# Designing an antibody Fv against a peptidase C39-like protein

The target is a peptidase C39-like domain-containing protein from Alphaproteobacteria.

Target sequence: MTALRFSLADVEVAHDKWGANCGPAALAAVCGLTLDQVRSHLNGFTAKGYTNPTMMFRALDSLGVAWQRRSDSRWPDHGLARIQWEGPWTAPGVPIRARYRHTHWVGSWHSSRNGVGIFDVNAMNSGGWIALRDWERITVPWILQECVPRASGTWHITHAIEVP

Starting Fv, numbered sequentially within VH and within VL: VH: QVQLVQSGAEVQKPGASVKVSCKASGYTFTKNAINWVRQATGQGLEWMGWMLPINGVAGYAQKFQGRVTLTRNTSISTAYMELTSLRSEDTAVYYCATTDRSLPPRERPFAYWGQGTLVTVSS VL: DIQLTQSPSSLSASVGDSVTITCRASQGISSRLAWYQQRPGKVPEVLIYAASNLQSGVPSRFSGSGSGTDFTLTISSLQPEDVATYYCQKSGGYFYTFGQGTRLEIK

The two are predicted to dock like this:
Amino acid sequence: MTALRFSLADVEVAHDKWGANCGPAALAAVCGLTLDQVRSHLNGFTAKGYTNPTMMFRALDSLGVAWQRRSDSRWPDHGLARIQWEGPWTAPGVPIRARYRHTHWVGSWHSSRNGVGIFDVNAMNSGGWIALRDWERITVPWILQECVPRASGTWHITHAIEVP
Amino acid sequence: QVQLVQSGAEVQKPGASVKVSCKASGYTFTKNAINWVRQATGQGLEWMGWMLPINGVAGYAQKFQGRVTLTRNTSISTAYMELTSLRSEDTAVYYCATTDRSLPPRERPFAYWGQGTLVTVSS
Amino acid sequence: DIQLTQSPSSLSASVGDSVTITCRASQGISSRLAWYQQRPGKVPEVLIYAASNLQSGVPSRFSGSGSGTDFTLTISSLQPEDVATYYCQKSGGYFYTFGQGTRLEIK
């Protein structure tokens, strides 16, 4: 697993300066880059304040990084995953556009020895990369309690992107 | 009006355990994290951890990992802090606290505090 | 972990003085800083949140400033009831920490 090229302080500065959040941080973590290095590849992010899947794909292309979207919903061996938080906005019959504000980007990597590790910008006080079990048991519940009002407590992967 | 009411003072011997309760009222107990903070006599405030009442998940400051367990009973709107393997330096006032969720997540101080529970560890 | 260092550890001032307390974070924390007052024998009470916002009900003689690593609490026109220990706290996110405190006394 690649050491991060940015600190918690760098995340806070980037957030204040250009609104960097989970998308840019996950891209930087997976690609072994600084936050400033990924900023120039996320054209339109400053105006929008979010990274949709099309922007992420274009950023990977612009960086010259090989990538492939998985056809299943399993964690990438090394790559990016987009998480849908579930709640009233994912109920049957609710328009799909209601879901878009309740998504999140993480990095993942898989070691045959250690299992799946997750990068989450919300885990920067613990080094950013944490075990999947800790992400599921601690980080996710914290995010849902503090940041996602009316969340049901479940989630699923919408996009899993291998970055060899 | 948000109120946190804690259990009474405790005296314990080294090596024992203590469990402090914190009963919440004036808000929906499951909607706010409960934080625990301690203060040794004449000393500063020390954050111990948080607990999420909706599902019982807790996170701990590294110093307390392994000795502190934070729990709750939602049917009586009560949070608990248990500290094991007590030492004399654990003598302190222990507080529960919660935030004002009307503020954005990045701006939430501990707006509401319990009255504190003195725990004395002496031989 | 983020550490907060307050200066001074204690100070003594007269009624009517303006006093300044500083808090330095070991890493940048943007504006994720709160200030608390703890009067003798009382529980802590929040004065300032998000570095500079005055908590409701707190007198306007209290003010906060700073961002990044360096933060300041200012008490203008000190009053007798301001005798207390003052703490800064890194807040927000899921990890919290307090400064070591600054004890304020009236001459």

All structures and binding changes described here are computational predictions, not measurements.

## The arginines of CDR-H3

What happens with VH p.Arg106Phe + p.Arg108Gly? The pair is predicted to weaken binding greatly. In the starting design, our first incumbent, VH Arg106 forms a salt bridge with target Glu12 and rests against His15. VH Arg108 engages target Glu146 through a salt bridge and a hydrogen bond to its backbone. The variant cannot be placed reliably, plausibly because both acids lose a positive partner.

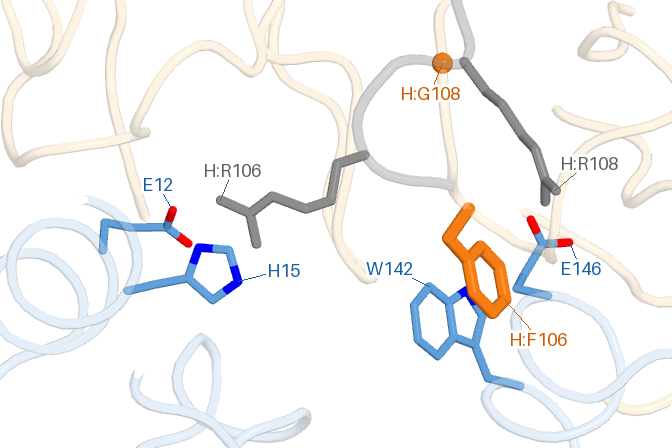
VH p.Arg106Phe + p.Arg108Gly laid onto the incumbent's pose near target Glu12, His15, Trp142 and Glu146, with old side chains gray, new ones orange and target residues blue. Here and below, any dashes link polar atoms that lie close in one sampled model; the text counts only contacts that most of the models share.

How does VH p.Arg108Pro fare alone? The calculation disfavors it and leaves the pose uncertain. Proline can supply neither of arginine's bonds to target Glu146, and its ring may also constrain the loop.

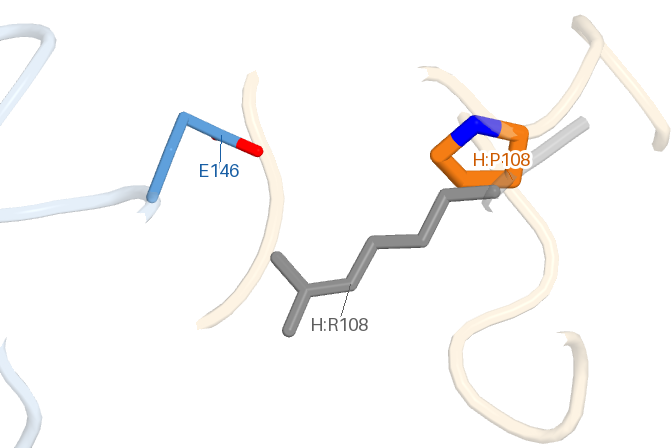
VH p.Arg108Pro beside target Glu146.

## CDR-H2 and the VL loops

What does VH p.Leu52Met do? The modelled interface deteriorates. This CDR-H2 leucine lies against target Pro141 and Gln145, whereas methionine yields no dependable pose. Both are hydrophobic, so leucine's compact, branched shape may be what matters.

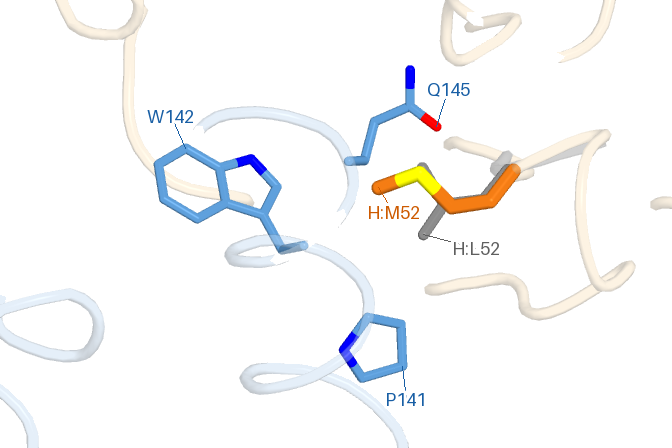
VH p.Leu52Met with target Pro141, Trp142 and Gln145.

What follows from VL p.Tyr94Ser in CDR-L3? It is predicted to be deleterious. The tyrosine contacts target Asn122, Ala123 and Trp142. With serine the binding geometry is uncertain, probably because a small hydroxyl side chain cannot replace the ring's broad packing surface.

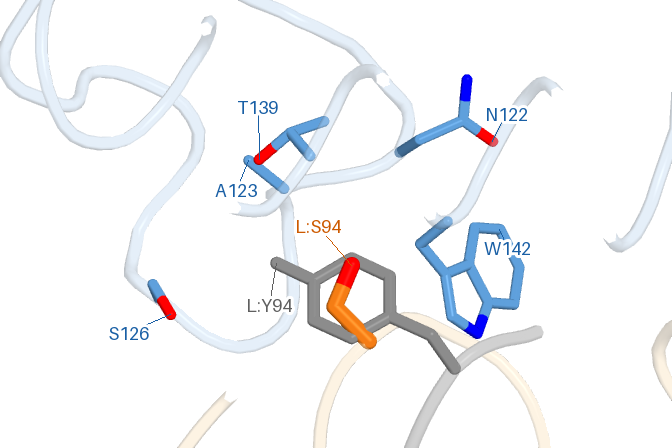
VL p.Tyr94Ser near target Asn122, Ala123, Thr139 and Trp142.

How does CDR-L1 respond to VL p.Gly28Glu + p.Ser30Pro? The pair is predicted to weaken binding. VL Gly28 only grazes target Ala9 and Glu12, while VL Ser30 packs against Glu12 and hydrogen-bonds to Asp16. No trustworthy pose emerges. Glutamate adds negative charge near an acidic helix and proline removes a hydrogen-bond donor, so either could be responsible.

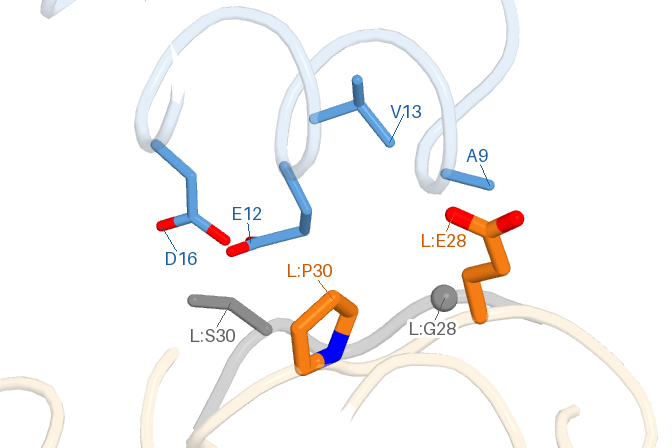
VL p.Gly28Glu + p.Ser30Pro laid onto the incumbent's pose by target Ala9, Glu12, Val13 and Asp16.

What about VH p.Leu52Ala + VL p.Ser30Phe? The calculation strongly disfavors this variant and cannot position it with confidence. Alanine offers less surface to target Pro141 and Gln145, while phenylalanine puts a bulky nonpolar ring where serine bonds to target Asp16. Their effects cannot be separated.

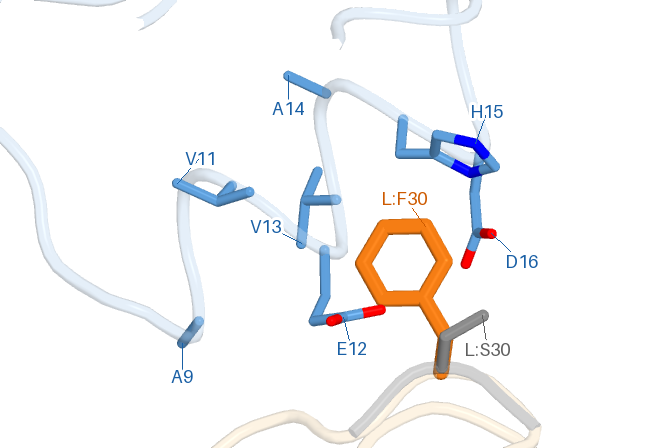
VL p.Ser30Phe laid onto the incumbent's pose near target Glu12, His15 and Asp16.

## The VH loops around target Gln145

What is the effect of VH p.Pro53Gly + p.Arg101Lys? The pair is predicted to strengthen binding and becomes the incumbent. VH position 53 only brushes target Gln145, before and after. In CDR-H3, Lys101 keeps arginine's hydrogen bond to the Gln145 backbone but lacks its salt bridge with target Glu146. A backbone hydrogen bond from VH Thr30 to Gln145 also disappears. These contacts do not explain the gain. Glycine may let CDR-H2 settle differently, but neither substitution is tested alone.

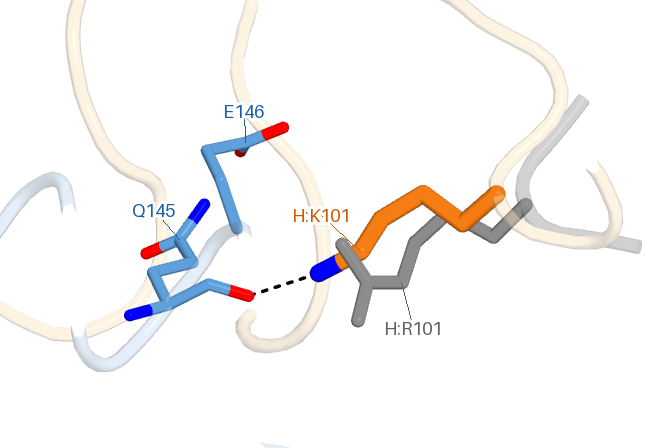
VH p.Arg101Lys with target Gln145 and Glu146.

How does VH p.Leu52Phe compare with this incumbent? The modelled interface deteriorates sharply. Leucine now nestles against target Pro141, Trp142 and Gln145, while phenylalanine leaves the pose unresolved. Together with the methionine result, this suggests a snug site where shape counts for more than hydrophobicity alone.

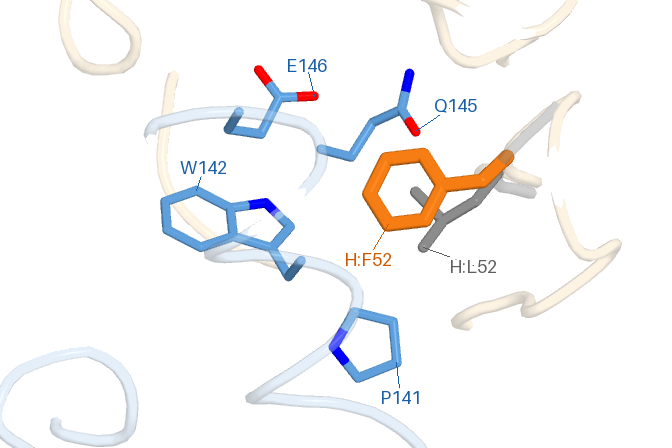
VH p.Leu52Phe among target Pro141, Trp142, Gln145 and Glu146.

What comes of VH p.Pro105Phe in CDR-H3? It is predicted to be deleterious. Proline touches target Cys147, and phenylalanine extends that contact to Trp142 and Glu146, while VL Phe95 picks up target Leu8. However, VH Trp50 loses its packing against target Ile138, and VH Val57 parts from target Pro141. The ring seems to gain local contact by shifting CDR-H2 on its hydrophobic patch.

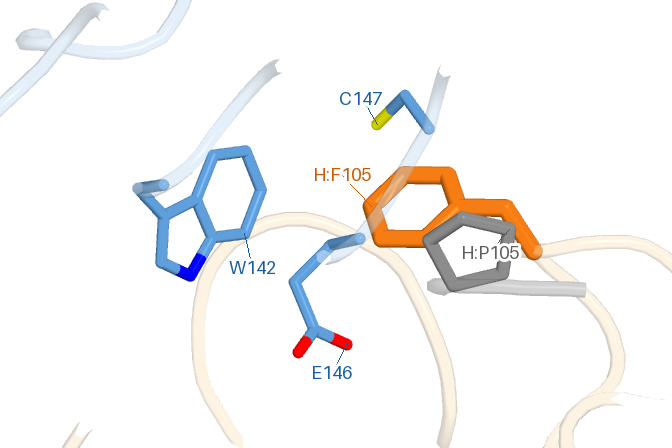
VH p.Pro105Phe with target Trp142, Glu146 and Cys147.

## The target helix bearing Glu12 and Asp16

What does VL p.Ser30Arg bring? It is disfavored by the calculation. In place of serine's contacts with target Glu12 and Asp16, arginine hydrogen-bonds to His15 and both packs and forms a salt bridge with Asp16. The charges are complementary, so these contacts do not account for the decline. A long side chain may simply be awkward to accommodate here.

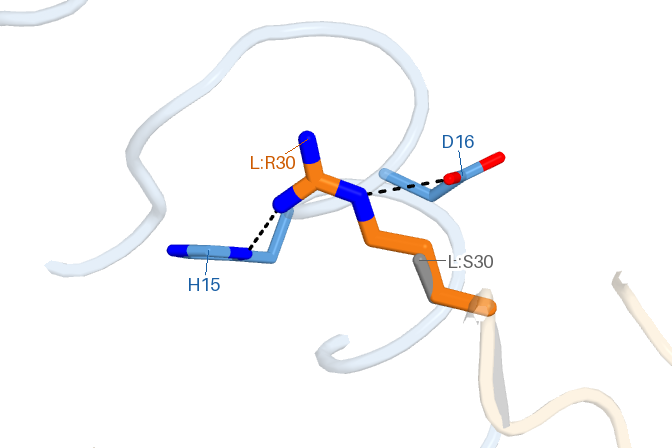
VL p.Ser30Arg by target His15 and Asp16, with the old binder laid onto the new pose.

Where does VL p.Gly28Tyr lead? It is predicted to strengthen binding greatly and is carried into the new incumbent. Glycine makes only glancing contact with target Leu8, Ala9 and Glu12. Tyrosine lies against Glu12, Val13 and Asp16 and hydrogen-bonds to Asp16. Its ring probably covers unused helix surface, with the hydroxyl well suited to the carboxylate.

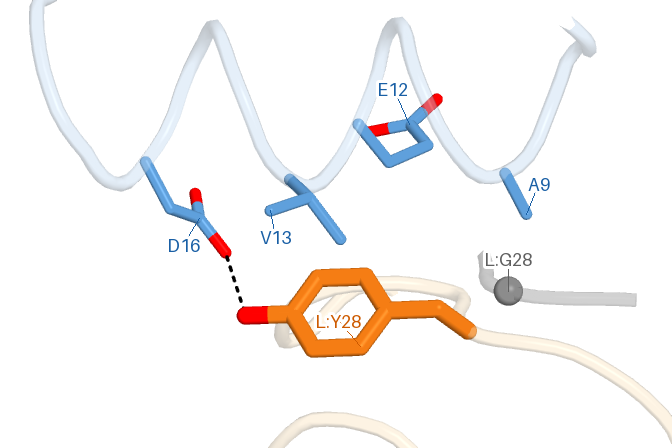
VL p.Gly28Tyr with target Ala9, Glu12, Val13 and Asp16.

How is VH p.Arg106Thr received? The predicted effect is strongly deleterious. The salt bridge to target Glu12 and the packing against His15 both vanish, and threonine finds no lasting contact. This single substitution suggests that the position needs arginine's reach, its charge or both.

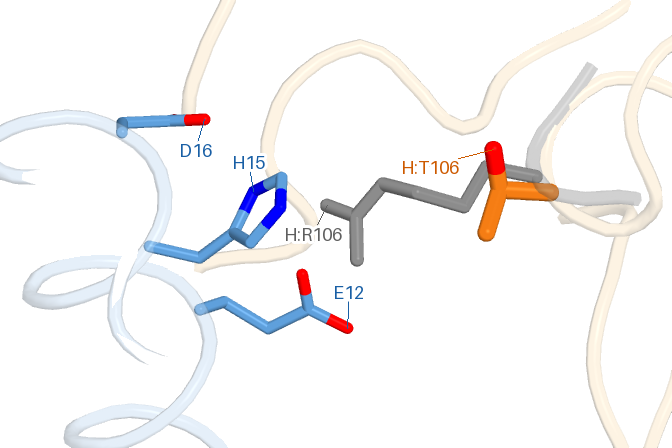
VH p.Arg106Thr near target Glu12, His15 and Asp16.

And VL p.Ser30Tyr? The modelled interface deteriorates markedly. Serine hydrogen-bonds to target Asp16, whereas the tyrosine variant has no reliable pose. Both carry a hydroxyl, so the likely problem is size, consistent with the arginine result at this position.

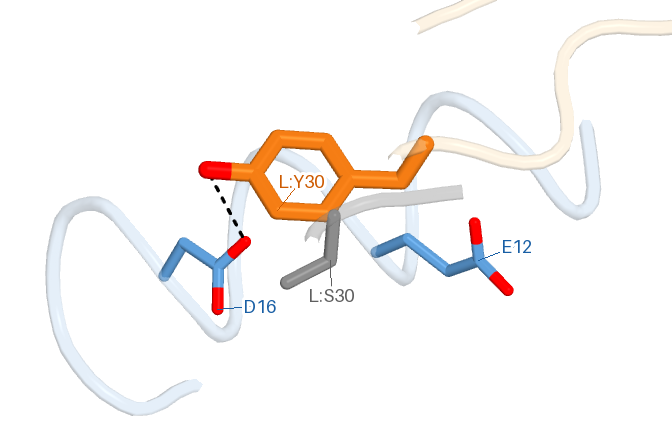
VL p.Ser30Tyr beside target Glu12 and Asp16.

## CDR-H2 and CDR-L1

What results from VH p.Ile54Gln + VL p.Arg32Lys? The pair is predicted to be beneficial and joins the incumbent. VH Gln54 retains the backbone hydrogen bond to target Gln145, though not isoleucine's packing there. VL Lys32, like the arginine before it, packs against target Glu12 and forms a salt bridge with it. Elsewhere, VH Lys101 gains a salt bridge to target Glu146. That added pairing may contribute, but neither substitution can be credited individually.

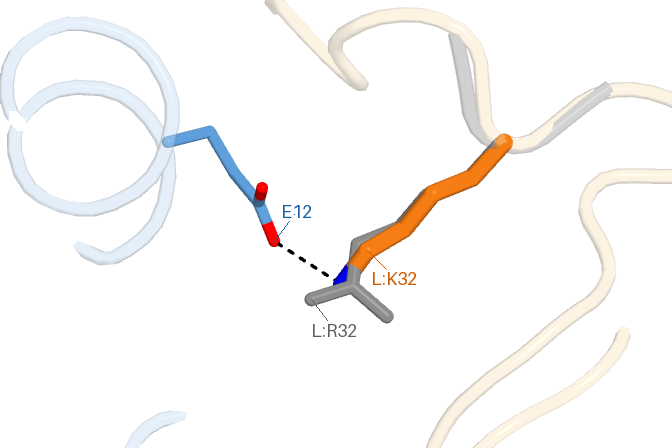
VL p.Arg32Lys with target Glu12.

What changes with VL p.Tyr28Arg? It is predicted to weaken binding substantially. Tyrosine packs against target Glu12 and Val13 and hydrogen-bonds to Asp16. Arginine touches Ala9 and Val13 without pairing with either acid. In addition, VL Gln27 loses its packing with target Ala9, and VL Lys32 its packing with target Glu12. A flat ring with a hydroxyl appears to suit this spot better than a flexible positive charge.

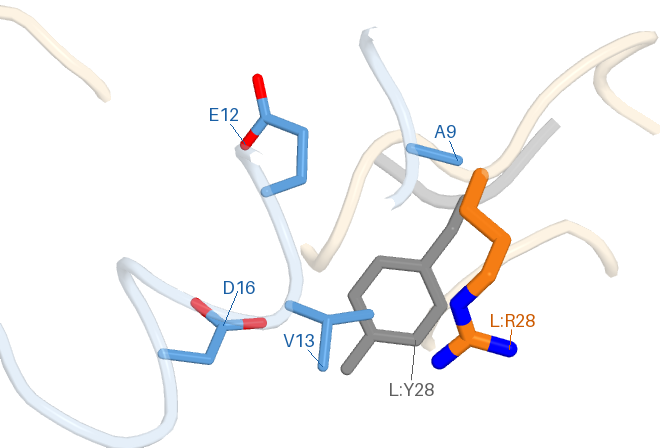
VL p.Tyr28Arg with target Ala9, Glu12, Val13 and Asp16.

How does VH p.Gln54Arg + VL p.Ser30Leu turn out? The calculation disfavors it heavily. VH Arg54 keeps the backbone hydrogen bond to target Gln145 and adds bonds to the backbone of target Ala151 and Ser152. VL Leu30 trades serine's hydrogen bond to target Asp16 for packing, setting a nonpolar group against a charge. That mismatch is a plausible cause, given the other results at VL position 30, but the arginine may also contribute.

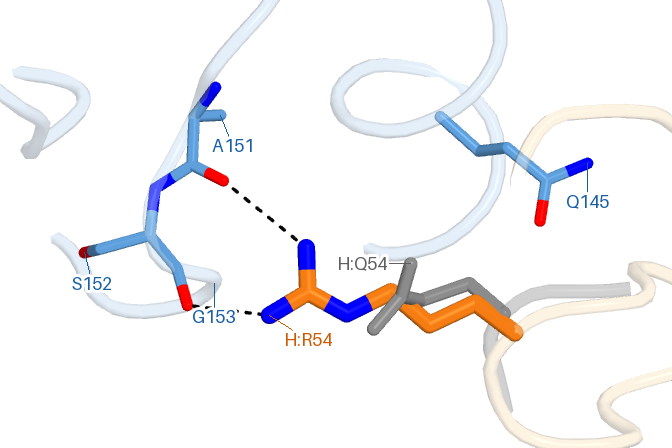
VH p.Gln54Arg near target Gln145, Ala151, Ser152 and Gly153.

## What this target wants from a binder

The best design carries VH p.Pro53Gly + p.Ile54Gln + p.Arg101Lys and VL p.Gly28Tyr + p.Arg32Lys. Its modelled pose is confident, and it is predicted to bind much more strongly than the starting Fv.

Its sequence is: VH: QVQLVQSGAEVQKPGASVKVSCKASGYTFTKNAINWVRQATGQGLEWMGWMLGQNGVAGYAQKFQGRVTLTRNTSISTAYMELTSLRSEDTAVYYCATTDKSLPPRERPFAYWGQGTLVTVSS VL: DIQLTQSPSSLSASVGDSVTITCRASQYISSKLAWYQQRPGKVPEVLIYAASNLQSGVPSRFSGSGSGTDFTLTISSLQPEDVATYYCQKSGGYFYTFGQGTRLEIK

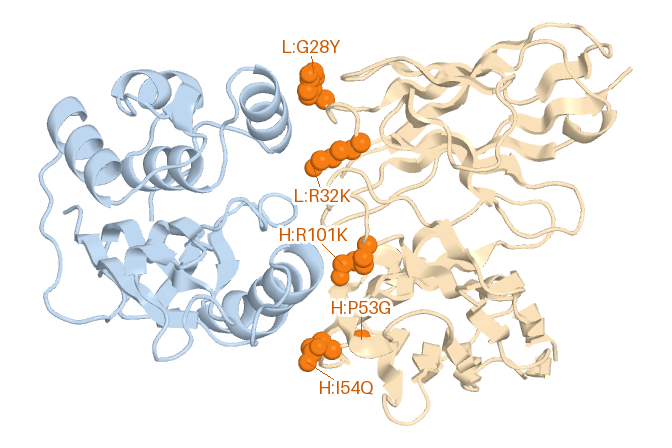
The whole final complex, with the target pale blue, the binder pale orange and side chains that differ from the start as orange spheres.

The predictions favor long, positive side chains facing two target acids: VH Arg106 and VL Lys32 at Glu12, and VH Lys101 and Arg108 at Glu146. Along the helix bearing target Val13 and Asp16, they favor tyrosine at VL 28 for packing and hydrogen bonding, with a small polar serine at VL 30.

Around target Ile138, Pro141 and Trp142, they favor closely fitted hydrophobic and aromatic side chains, notably VH Leu52 and VL Tyr94, accompanied by VH Trp50 and Val57, which are never varied. Target Gln145 takes backbone hydrogen bonds from VH Asn32, Gly53 and Gln54. The latter two, like both lysines, are supported only as members of paired substitutions.

The calculations argue against removing the arginines at VH 106 and 108, reshaping VH Leu52, shrinking VL Tyr94, or adding bulk at VL 30 or VH 105. They also disfavor arginine at VL 28 and 30, despite the acids nearby: a complementary charge or an extra contact appears to help only when the side chain fits its site.